# Notebook: a minibinder against a bacterial NADPH-dependent FMN reductase-like domain

## Starting point

The target was an NADPH-dependent FMN reductase-like domain-containing protein from Bacteria. The binder was a 65-residue minibinder, so every interface residue numbered 65 or lower belonged to the binder, and every one numbered 133 or higher to the target. Both the structures and the direction of each change in binding came from computation, and no experiment has checked them.

Target sequence: MKKLKKKLLIFTGSPRRNSNSTILAREAAKGARKAGAEVEIINLAELKVNPCLACNRCRRRGPGKCVQADDLQKIYPKLLTAEAIILAHPVYWFNINSQTKLFIDRWYAFGGNDYACFKGKKVGIILTYADKDVFSSGGVNALRSYEDIFNYLGAEIVNLVYTSTSEKGKVKKDSAILKEAFNLGQEIVS

Starting design: MLQLNSKQIYANMYLITNPESSIEEYREAARLIREAYRSIETHTLGEQGDLRLAMRFIKYAEQRA

Modelled complex:
């Protein structure tokens, strides 16, 4: 007898495969699957995503109905139905990295019904950076942006995972941060 | 009824997130943020976002304590 599974989408923004933020995203996926969720990991850096053109043509077509023929056409329906999302990416130039921000800009396509699919959606954020702390890296700027974005959308940031790392793959040796990512995955679908 | 401007909120967020902060510095910064948060509606919209982020860092720190 099958139970209705919660759906979690995990978006990874790093241009590098097996980056620290991607490793933590996979750990969160493990936690969410352990809790019984259906989980899909989507690598934004491998998608063809064009900038929003501010054309407003989506307003007459419906939520998630952007006119641009790019890879977001496959993602928009998933965003409509997912109960939770995680955004996992490095901090580049004191903010959200370009691959992730480009994707976020395309959420404008949901504005025609006041972003209804985001209301009550659970959100987790995973950040990695090379500097010593979340302030010196500018991770606070990325997180401050996310506070406004998700407050505006009516979504709930459930938890954060952020850590300093000096080299690719370093988090594999950090059992505490891996546990935090795993716990985020469990929490966000529970 | 404590009101903090953005500069004050960010100074306290720094103390909350800095691993080199003493426990006394953390506790005082968190106390001030919580007090301001109780009257969040009296702050500007920008300050309200700053306070929400500061409270999130406090929650994060408490989960790791």
């Amino acid at each position: 007898m099958k139970k209705l599974k919660k759906k979690l989408l995990i978006f990874t923004g790093s241009p590098r495969r097996n980056s620290n933020s991607t490793i933590l995203a996979r750990e969160a996926a493990k936690g969410a699957r352990k809790a019984g969720a259906e989980v899909e990991i989507i690598n934004l850096a491998e998608l063809k995503v064009n900038p929003c053109l501010a054309c407003n043509r989506c307003r007459r077509r419906g939520p998630g109905k952007c006119v641009q023929a790019d890879d977001l056409q496959k993602i928009y329906p998933k965003l409509l139905t997912a109960e939770a999302i995680i955004l996992a990416h490095p901090v580049y130039w004191f903010n959200i990295n370009s691959q992730t921000k480009l994707f976020i800009d395309r959420w404008y396509a949901f504005g025609g019904n006041d972003y209804a699919c985001f209301k009550g959606k659970k959100v987790g954020i995973i950040l990695t950076y090379a500097d010593k702390d979340v302030f010196s890296s500018g991770g606070v700027n990325a997180l401050r942006s996310y506070e406004d974005i998700f407050n505006y959308l009516g979504a709930e940031i459930v938890n954060l995972v952020y850590t300093s790392t000096s080299e690719k793959g370093k988090v594999k040796k950090d059992s505490a941060i891996l546990k935090e990512a795993f716990n985020l995955g469990q929490e966000i679908v529970s | 009824m404590l009101q903090l401007n953005s500069k004050q909120i960010y100074a306290n967020m720094y103390l909350i997130t800095n691993p080199e902060s003493s426990i006394e510095e953390y506790r005082e910064a968190a106390r001030l943020i919580r007090e301001a948060y109780r009257s969040i509606e009296t702050h500007t919209l920008g300050e309200q976002g700053d306070l929400r982020l500061a409270m999130r860092f406090i929650k994060y720190a408490e989960q790791r304590a």

In its modelled pose, the binder used two of its helices. Helix 1 lay near the target's V134 and F135, with Y10 and Y14 against F135 and T17 against V134. Helix 3 supplied most of the interface. At its start, the backbone of G46 hydrogen-bonded to R144, and D50 formed a salt bridge with the same arginine. L53 packed against L143, R144 and E147, while F57 filled a greasy area made by V134, V140, L143 and Y162. R56 paired with E147 and also reached I157 and L160. Further along, K59, Y60, Q63 and R64 met the stretch from V158 to Y162, and Y60 and R64 both contacted E180.

Each mutant below carried two mutations and was compared with the template, meaning the best design up to that point. A mutant replaced the template only when its predicted binding was stronger.

## 1. D50E, R56E

This mutant changed two charged positions on helix 3, D50E and R56E. Its predicted binding was weaker, and the template stayed as it was. In the template, D50 held R144 by a salt bridge, and R56 held E147 by another while hydrogen-bonding to the backbone of I157. E50 only packed against R144, and E56 kept little more than glancing contact with E147, I157 and L160. R52 picked up a salt bridge with E147, but that did not rescue the prediction. A likely reason is charge: E56 placed a negative side chain near the negative E147.

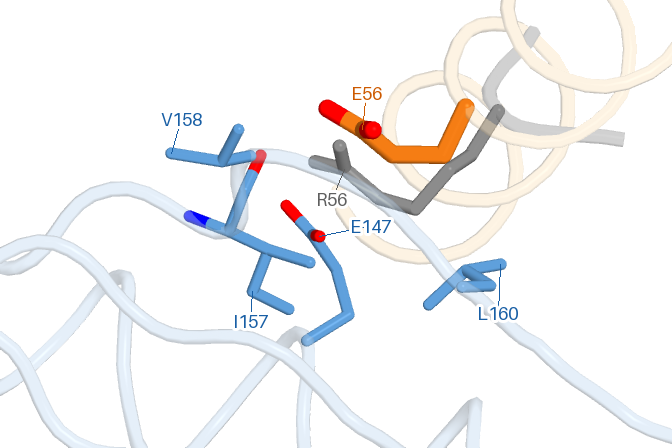
Close-up of R56E with target residues E147, I157, V158 and L160; the old side chain is gray, the new one orange and the target blue. The close-ups each come from a single predicted structure, whose polar contacts are dashed; the text follows the consensus of the predictions, so the two can differ.

## 2. Y60E, R64G

Here the far end of helix 3 was altered by Y60E and R64G. The model rated the mutant less likely to bind, so neither mutation was kept. Y60 had packed on L160 and Y162 and hydrogen-bonded to E180 and to the backbone of Y162. E60 kept only L160, through packing and a hydrogen bond to its backbone. R64 had formed a salt bridge with E180, and G64, having no side chain, made no lasting contact. The hydrogen bonds of K59 and Q63 to the target also disappeared. The loss of positive charge facing E180 probably hurt, though the pair cannot be separated.

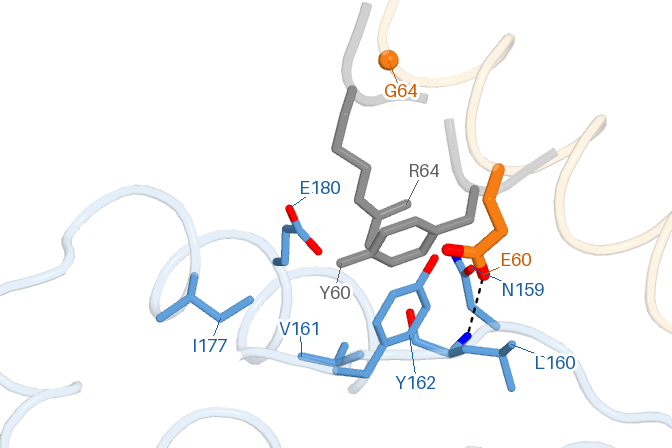
Close-up of Y60E and R64G with target residues N159, L160, V161, Y162, I177 and E180.

## 3. Y60R, Q63K

The mutations Y60R and Q63K put two positive side chains on the same stretch of helix 3. Predicted binding was far stronger, and this mutant became the new template. Y60 had offered E180 a hydrogen bond; R60 gave it a salt bridge, while still packing on Y162 and hydrogen-bonding to that residue and its backbone. Q63 had hydrogen-bonded to N159, whereas K63 formed a salt bridge with E187. R52 also gained a salt bridge with E147. Positive charge set against the target's acidic residues would account for the gain, but the two mutations came together and their shares are unknown.

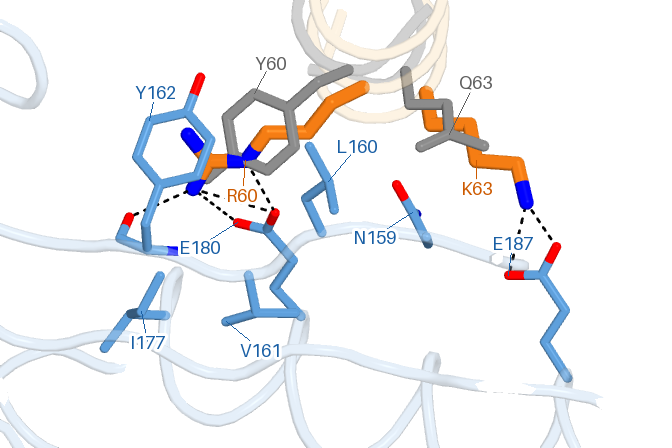
Close-up of Y60R and Q63K with target residues N159, L160, V161, Y162, I177, E180 and E187.

## 4. R52Y, R64F

Two arginines of helix 3 became aromatic in R52Y and R64F. By the model, this mutant was much less likely to bind than the template, which was retained. R52 had both packed on E147 and paired with its charge; Y52 only packed. The same happened at E180, where F64 kept the packing of R64 but not its salt bridge. F57 lost its contact with L160, and K59 its hydrogen bond to the backbone of V158. The likely cost was the loss of two positive charges beside two negative residues.

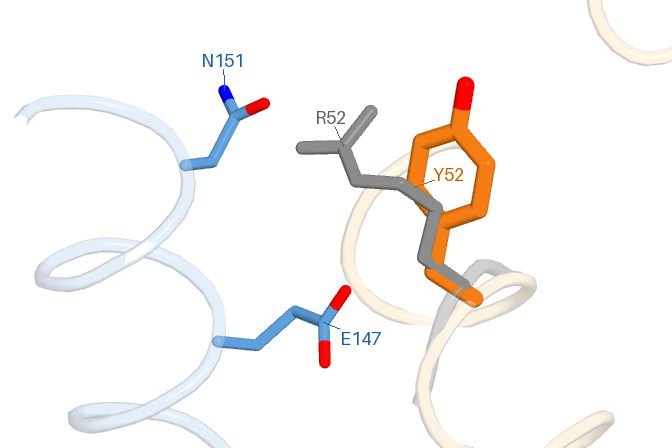
Close-up of R52Y with target residues E147 and N151.

## 5. R60M, R64H

R60M and R64H changed both of the binder residues that faced E180. Weaker predicted binding was the result, and the template did not change. M60 packed on L160 and Y162, but it could not replace the salt bridge to E180 or the hydrogen bonds to Y162 that R60 had made. H64 hardly met E180 at all, where R64 had packed and formed a salt bridge. Contacts of R52, F57 and K59 were lost as well. Both salt bridges to E180 went at once, which plausibly explains the drop.

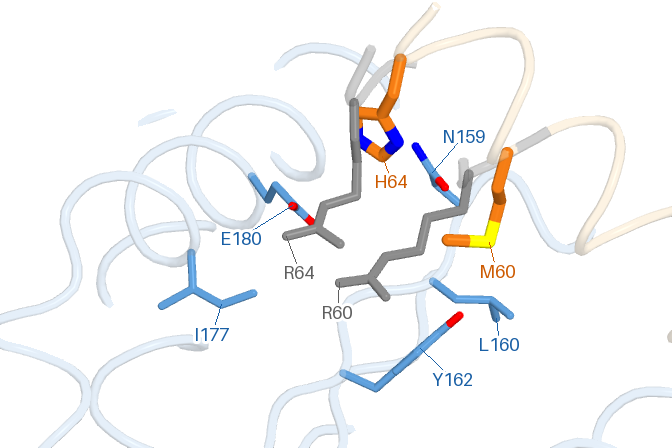
Close-up of R60M and R64H with target residues N159, L160, Y162, I177 and E180.

## 6. Y10F, M13R

On helix 1, Y10F removed a hydroxyl and M13R replaced a greasy side chain with a charged one. The model judged the mutant far less likely to bind, and the template was kept. Y10 and M13 had both packed on F135. For the mutant, the model settled on no reliable placement, so there were no new contacts to compare. M13R looks the more disruptive of the two, since it set a charge against an aromatic residue, but no mutant tested either mutation alone.

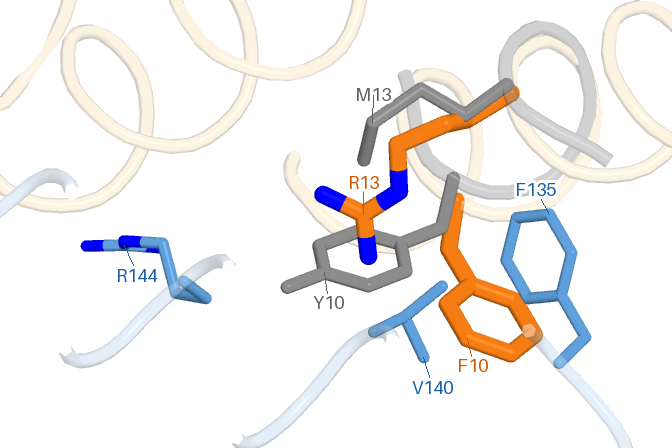
Close-up of Y10F and M13R with target residues F135, V140 and R144.

## 7. L53R, R56M

L53R and R56M swapped the character of two neighbouring helix 3 positions, one from greasy to charged and the other from charged to greasy. Predicted binding was far weaker, leaving the template in place. L53 had packed on L143 and R144, while R56 had held E147 by a salt bridge and the backbone of I157 by a hydrogen bond. The model again gave no dependable pose. One probable problem was R53, a positive side chain brought close to the positive R144.

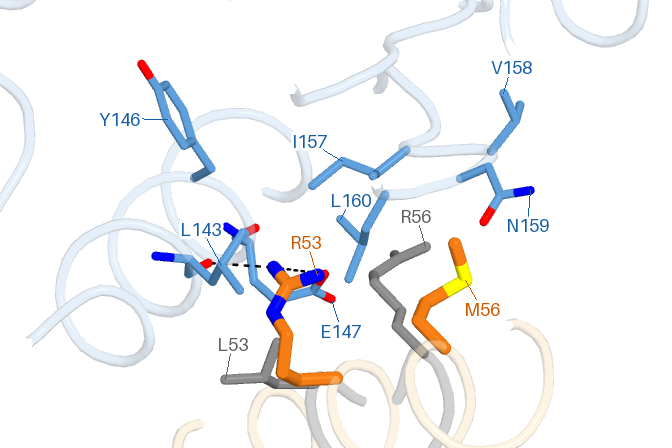
Close-up of L53R and R56M with target residues L143, Y146, E147, I157, V158, N159 and L160.

## 8. L53V, R56Q

These were gentler mutations at the same two positions: L53V stayed greasy and R56Q stayed polar. Even so, the mutant was much less likely to bind, by the model, and was set aside. V53 still packed on L143 and R144, and touched E147 too. Q56 kept a hydrogen bond to E147, another to the backbone of I157, and its packing on I157 and L160; what it lost was the salt bridge. R52, F57 and K59 even gained contacts. The contacts do not explain so large a drop.

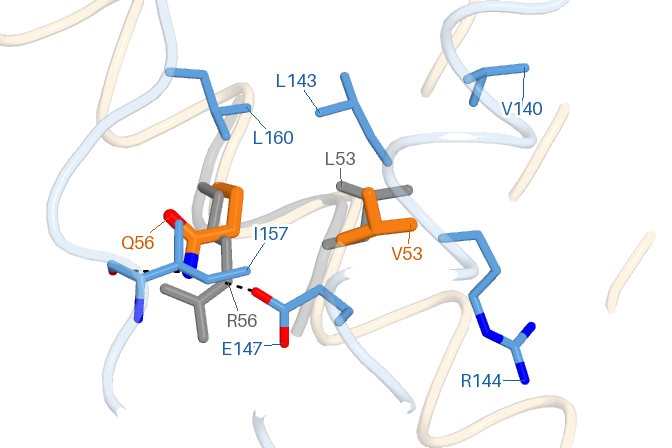
Close-up of L53V and R56Q with target residues V140, L143, R144, E147, I157 and L160.

## 9. R56Y, R60M

R56Y and R60M took two positive charges out of helix 3. The template survived this comparison easily, as predicted binding of the mutant was far weaker. Y56 continued to pack on I157 and L160, but the salt bridge with E147 and the hydrogen bond to the backbone of I157 were gone. M60 packed on L160 and lost every link that R60 had made to Y162 and E180. F57 exchanged its contact with L160 for one with V134. Neither uncharged side chain could pair with the acidic residue its arginine had matched, a likely reason for the result.

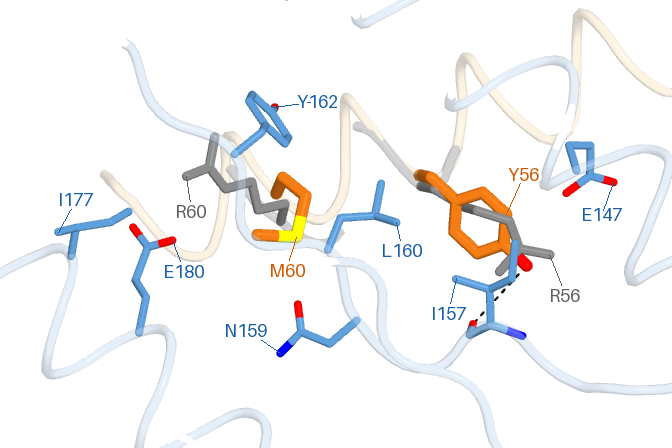
Close-up of R56Y and R60M with target residues E147, I157, N159, L160, Y162, I177 and E180.

## 10. L53R, R64K

L53R returned, this time beside R64K, which preserved the positive charge at position 64. Once more the mutant was far less likely to bind, by the model, and the template stood. L53 had packed on L143 and R144, and R64 on E180 with a salt bridge. No trustworthy pose emerged for either new side chain. Because R64K kept its charge, L53R is the likelier culprit, again bringing a positive group near R144, though this remains an inference.

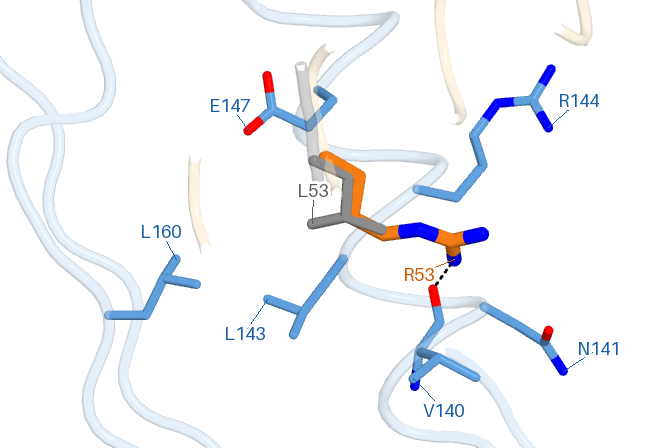
Close-up of L53R with target residues V140, N141, L143, R144, E147 and L160.

## 11. L53Q, R60L

This mutant combined L53Q, a polar side chain in a greasy spot, with R60L, a greasy one in place of a charge. Predicted binding fell far below that of the template, which was not replaced. Q53 hydrogen-bonded to the backbone of V140 and packed on R144, but no longer packed on L143. L60 kept only its packing on Y162. K63 and R64 gained hydrogen bonds to the target's backbone, while T17, R52 and F57 lost contacts. The loss of R60's charge opposite E180 probably contributed, alongside an unknown share from L53Q.

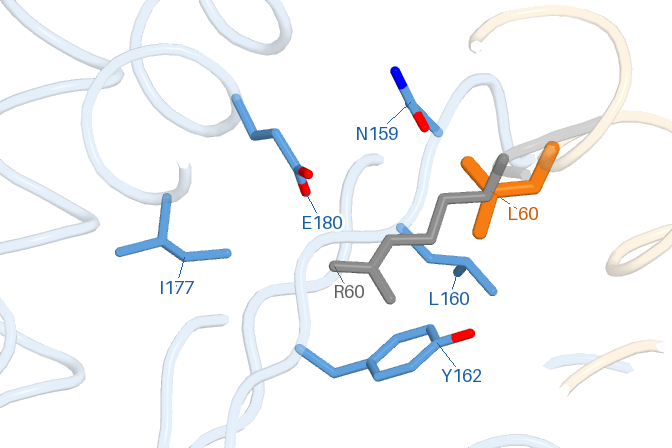
Close-up of R60L with target residues N159, L160, Y162, I177 and E180.

## 12. K59W, R60N

Neighbouring residues changed in K59W and R60N. The mutant's predicted binding was weaker, so the template carried on. K59 had hydrogen-bonded to the backbone of V158; the large W59 found no stable partner. N60 made one hydrogen bond, to the backbone of L160, in place of R60's contacts with Y162 and E180. R56 also lost its packing on L160. Asparagine is polar but uncharged, so it could not restore the salt bridge, a probable part of the loss.

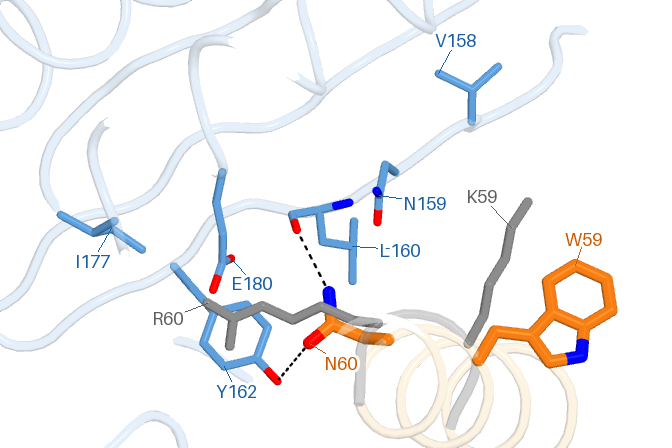
Close-up of K59W and R60N with target residues V158, N159, L160, Y162, I177 and E180.

## 13. G49W, K63Y

G49W put a bulky aromatic where there had been no side chain, and K63Y replaced a charged residue with another aromatic. This mutant was far less likely to bind, by the model, and the template remained. G49 had only skimmed R144 and E147, while K63 had formed a salt bridge with E187. Neither W49 nor Y63 was placed reliably. Tryptophan's bulk at position 49 may have been hard to fit, but the loss of K63's charge could equally have mattered.

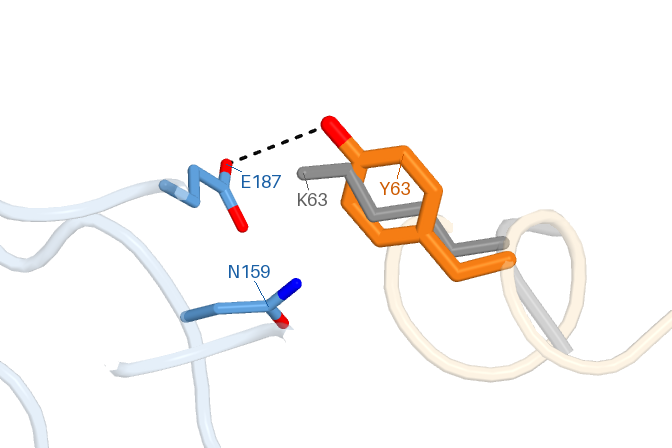
Close-up of K63Y with target residues N159 and E187.

## 14. R60Q, R64H

R60Q came with R64H, a mutation already seen beside R60M. The outcome was again weaker predicted binding, and no change of template. Q60 packed on L160 and hydrogen-bonded to its backbone, but gave up Y162 and E180. H64 made only faint contact with E180. K63 gained a hydrogen bond to the backbone of V158, while R52, F57 and K59 lost contacts. As with the earlier pair, the likeliest cost was the loss of both salt bridges to E180.

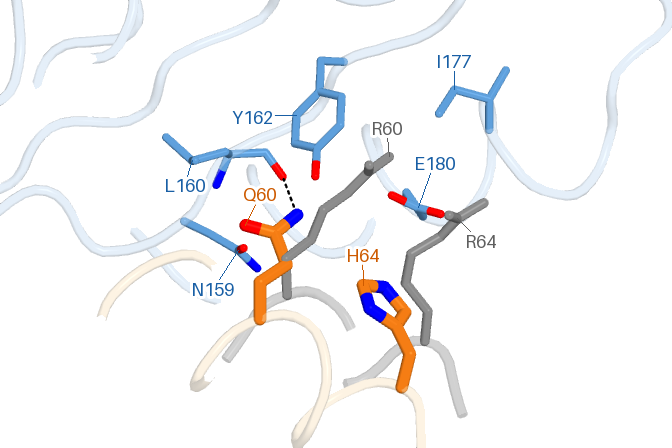
Close-up of R60Q and R64H with target residues N159, L160, Y162, I177 and E180.

## 15. P19E, R56N

P19E altered a loop residue away from the interface, and R56N shortened a side chain at its centre. Predicted binding was stronger, and the mutant became the template. Neither P19 nor E19 made a steady contact with the target. R56 had a salt bridge with E147, a hydrogen bond to the backbone of I157 and packing on I157 and L160; N56 kept a hydrogen bond to E147 and the packing on L160. Nearby, T17 gained F135, R52 gained N151, and K59 gained a hydrogen bond to the backbone of I157. The smaller N56 may have let its neighbours settle better, but the contacts do not prove it, and P19E was never tested apart.

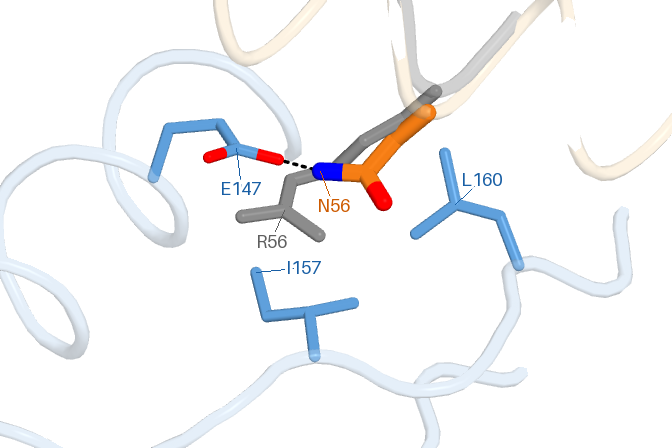
Close-up of R56N with target residues E147, I157 and L160.

## The final design

The last template was the best design overall, with predicted binding far stronger than that of the start. It carried Y60R, Q63K, P19E and R56N.

Final design: MLQLNSKQIYANMYLITNEESSIEEYREAARLIREAYRSIETHTLGEQGDLRLAMNFIKRAEKRA

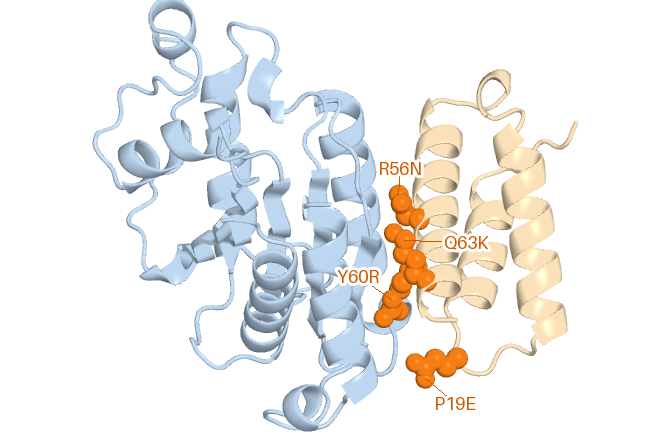
The whole final complex, with the target pale blue, the binder pale orange and the side chains that differ from the start shown as orange spheres.

## What this target wants from a binder

The predictions favored a helix carrying positive charge along the target's acidic residues. R60 and R64 faced E180, and K63 faced E187. Every replacement of R60 or R64 lowered predicted binding, as did the single replacement of K63, though always with a second mutation present. Position 60 seemed to need both charge and reach: M, L, N and Q all gave up the salt bridge.

Position 53 favored leucine against L143 and R144. R, V and Q there all came with large predicted losses, again in pairs. F57 was never mutated, but it stayed in the greasy area throughout the final pose. On helix 1, Y10, M13, Y14 and T17 gathered around F135, and the one mutant tested there argued against placing a charge at position 13.

Position 56 was subtler. Asparagine came with a gain, while E, M, Q and Y came with losses, so a small polar residue facing E147 is a reasonable choice but not a proven one. D50, opposite R144, is best left alone, as is R52 beside E147. The predictions advise against negative charge near E147 or E180, positive charge at position 53, and bulky aromatics at positions 49 and 59.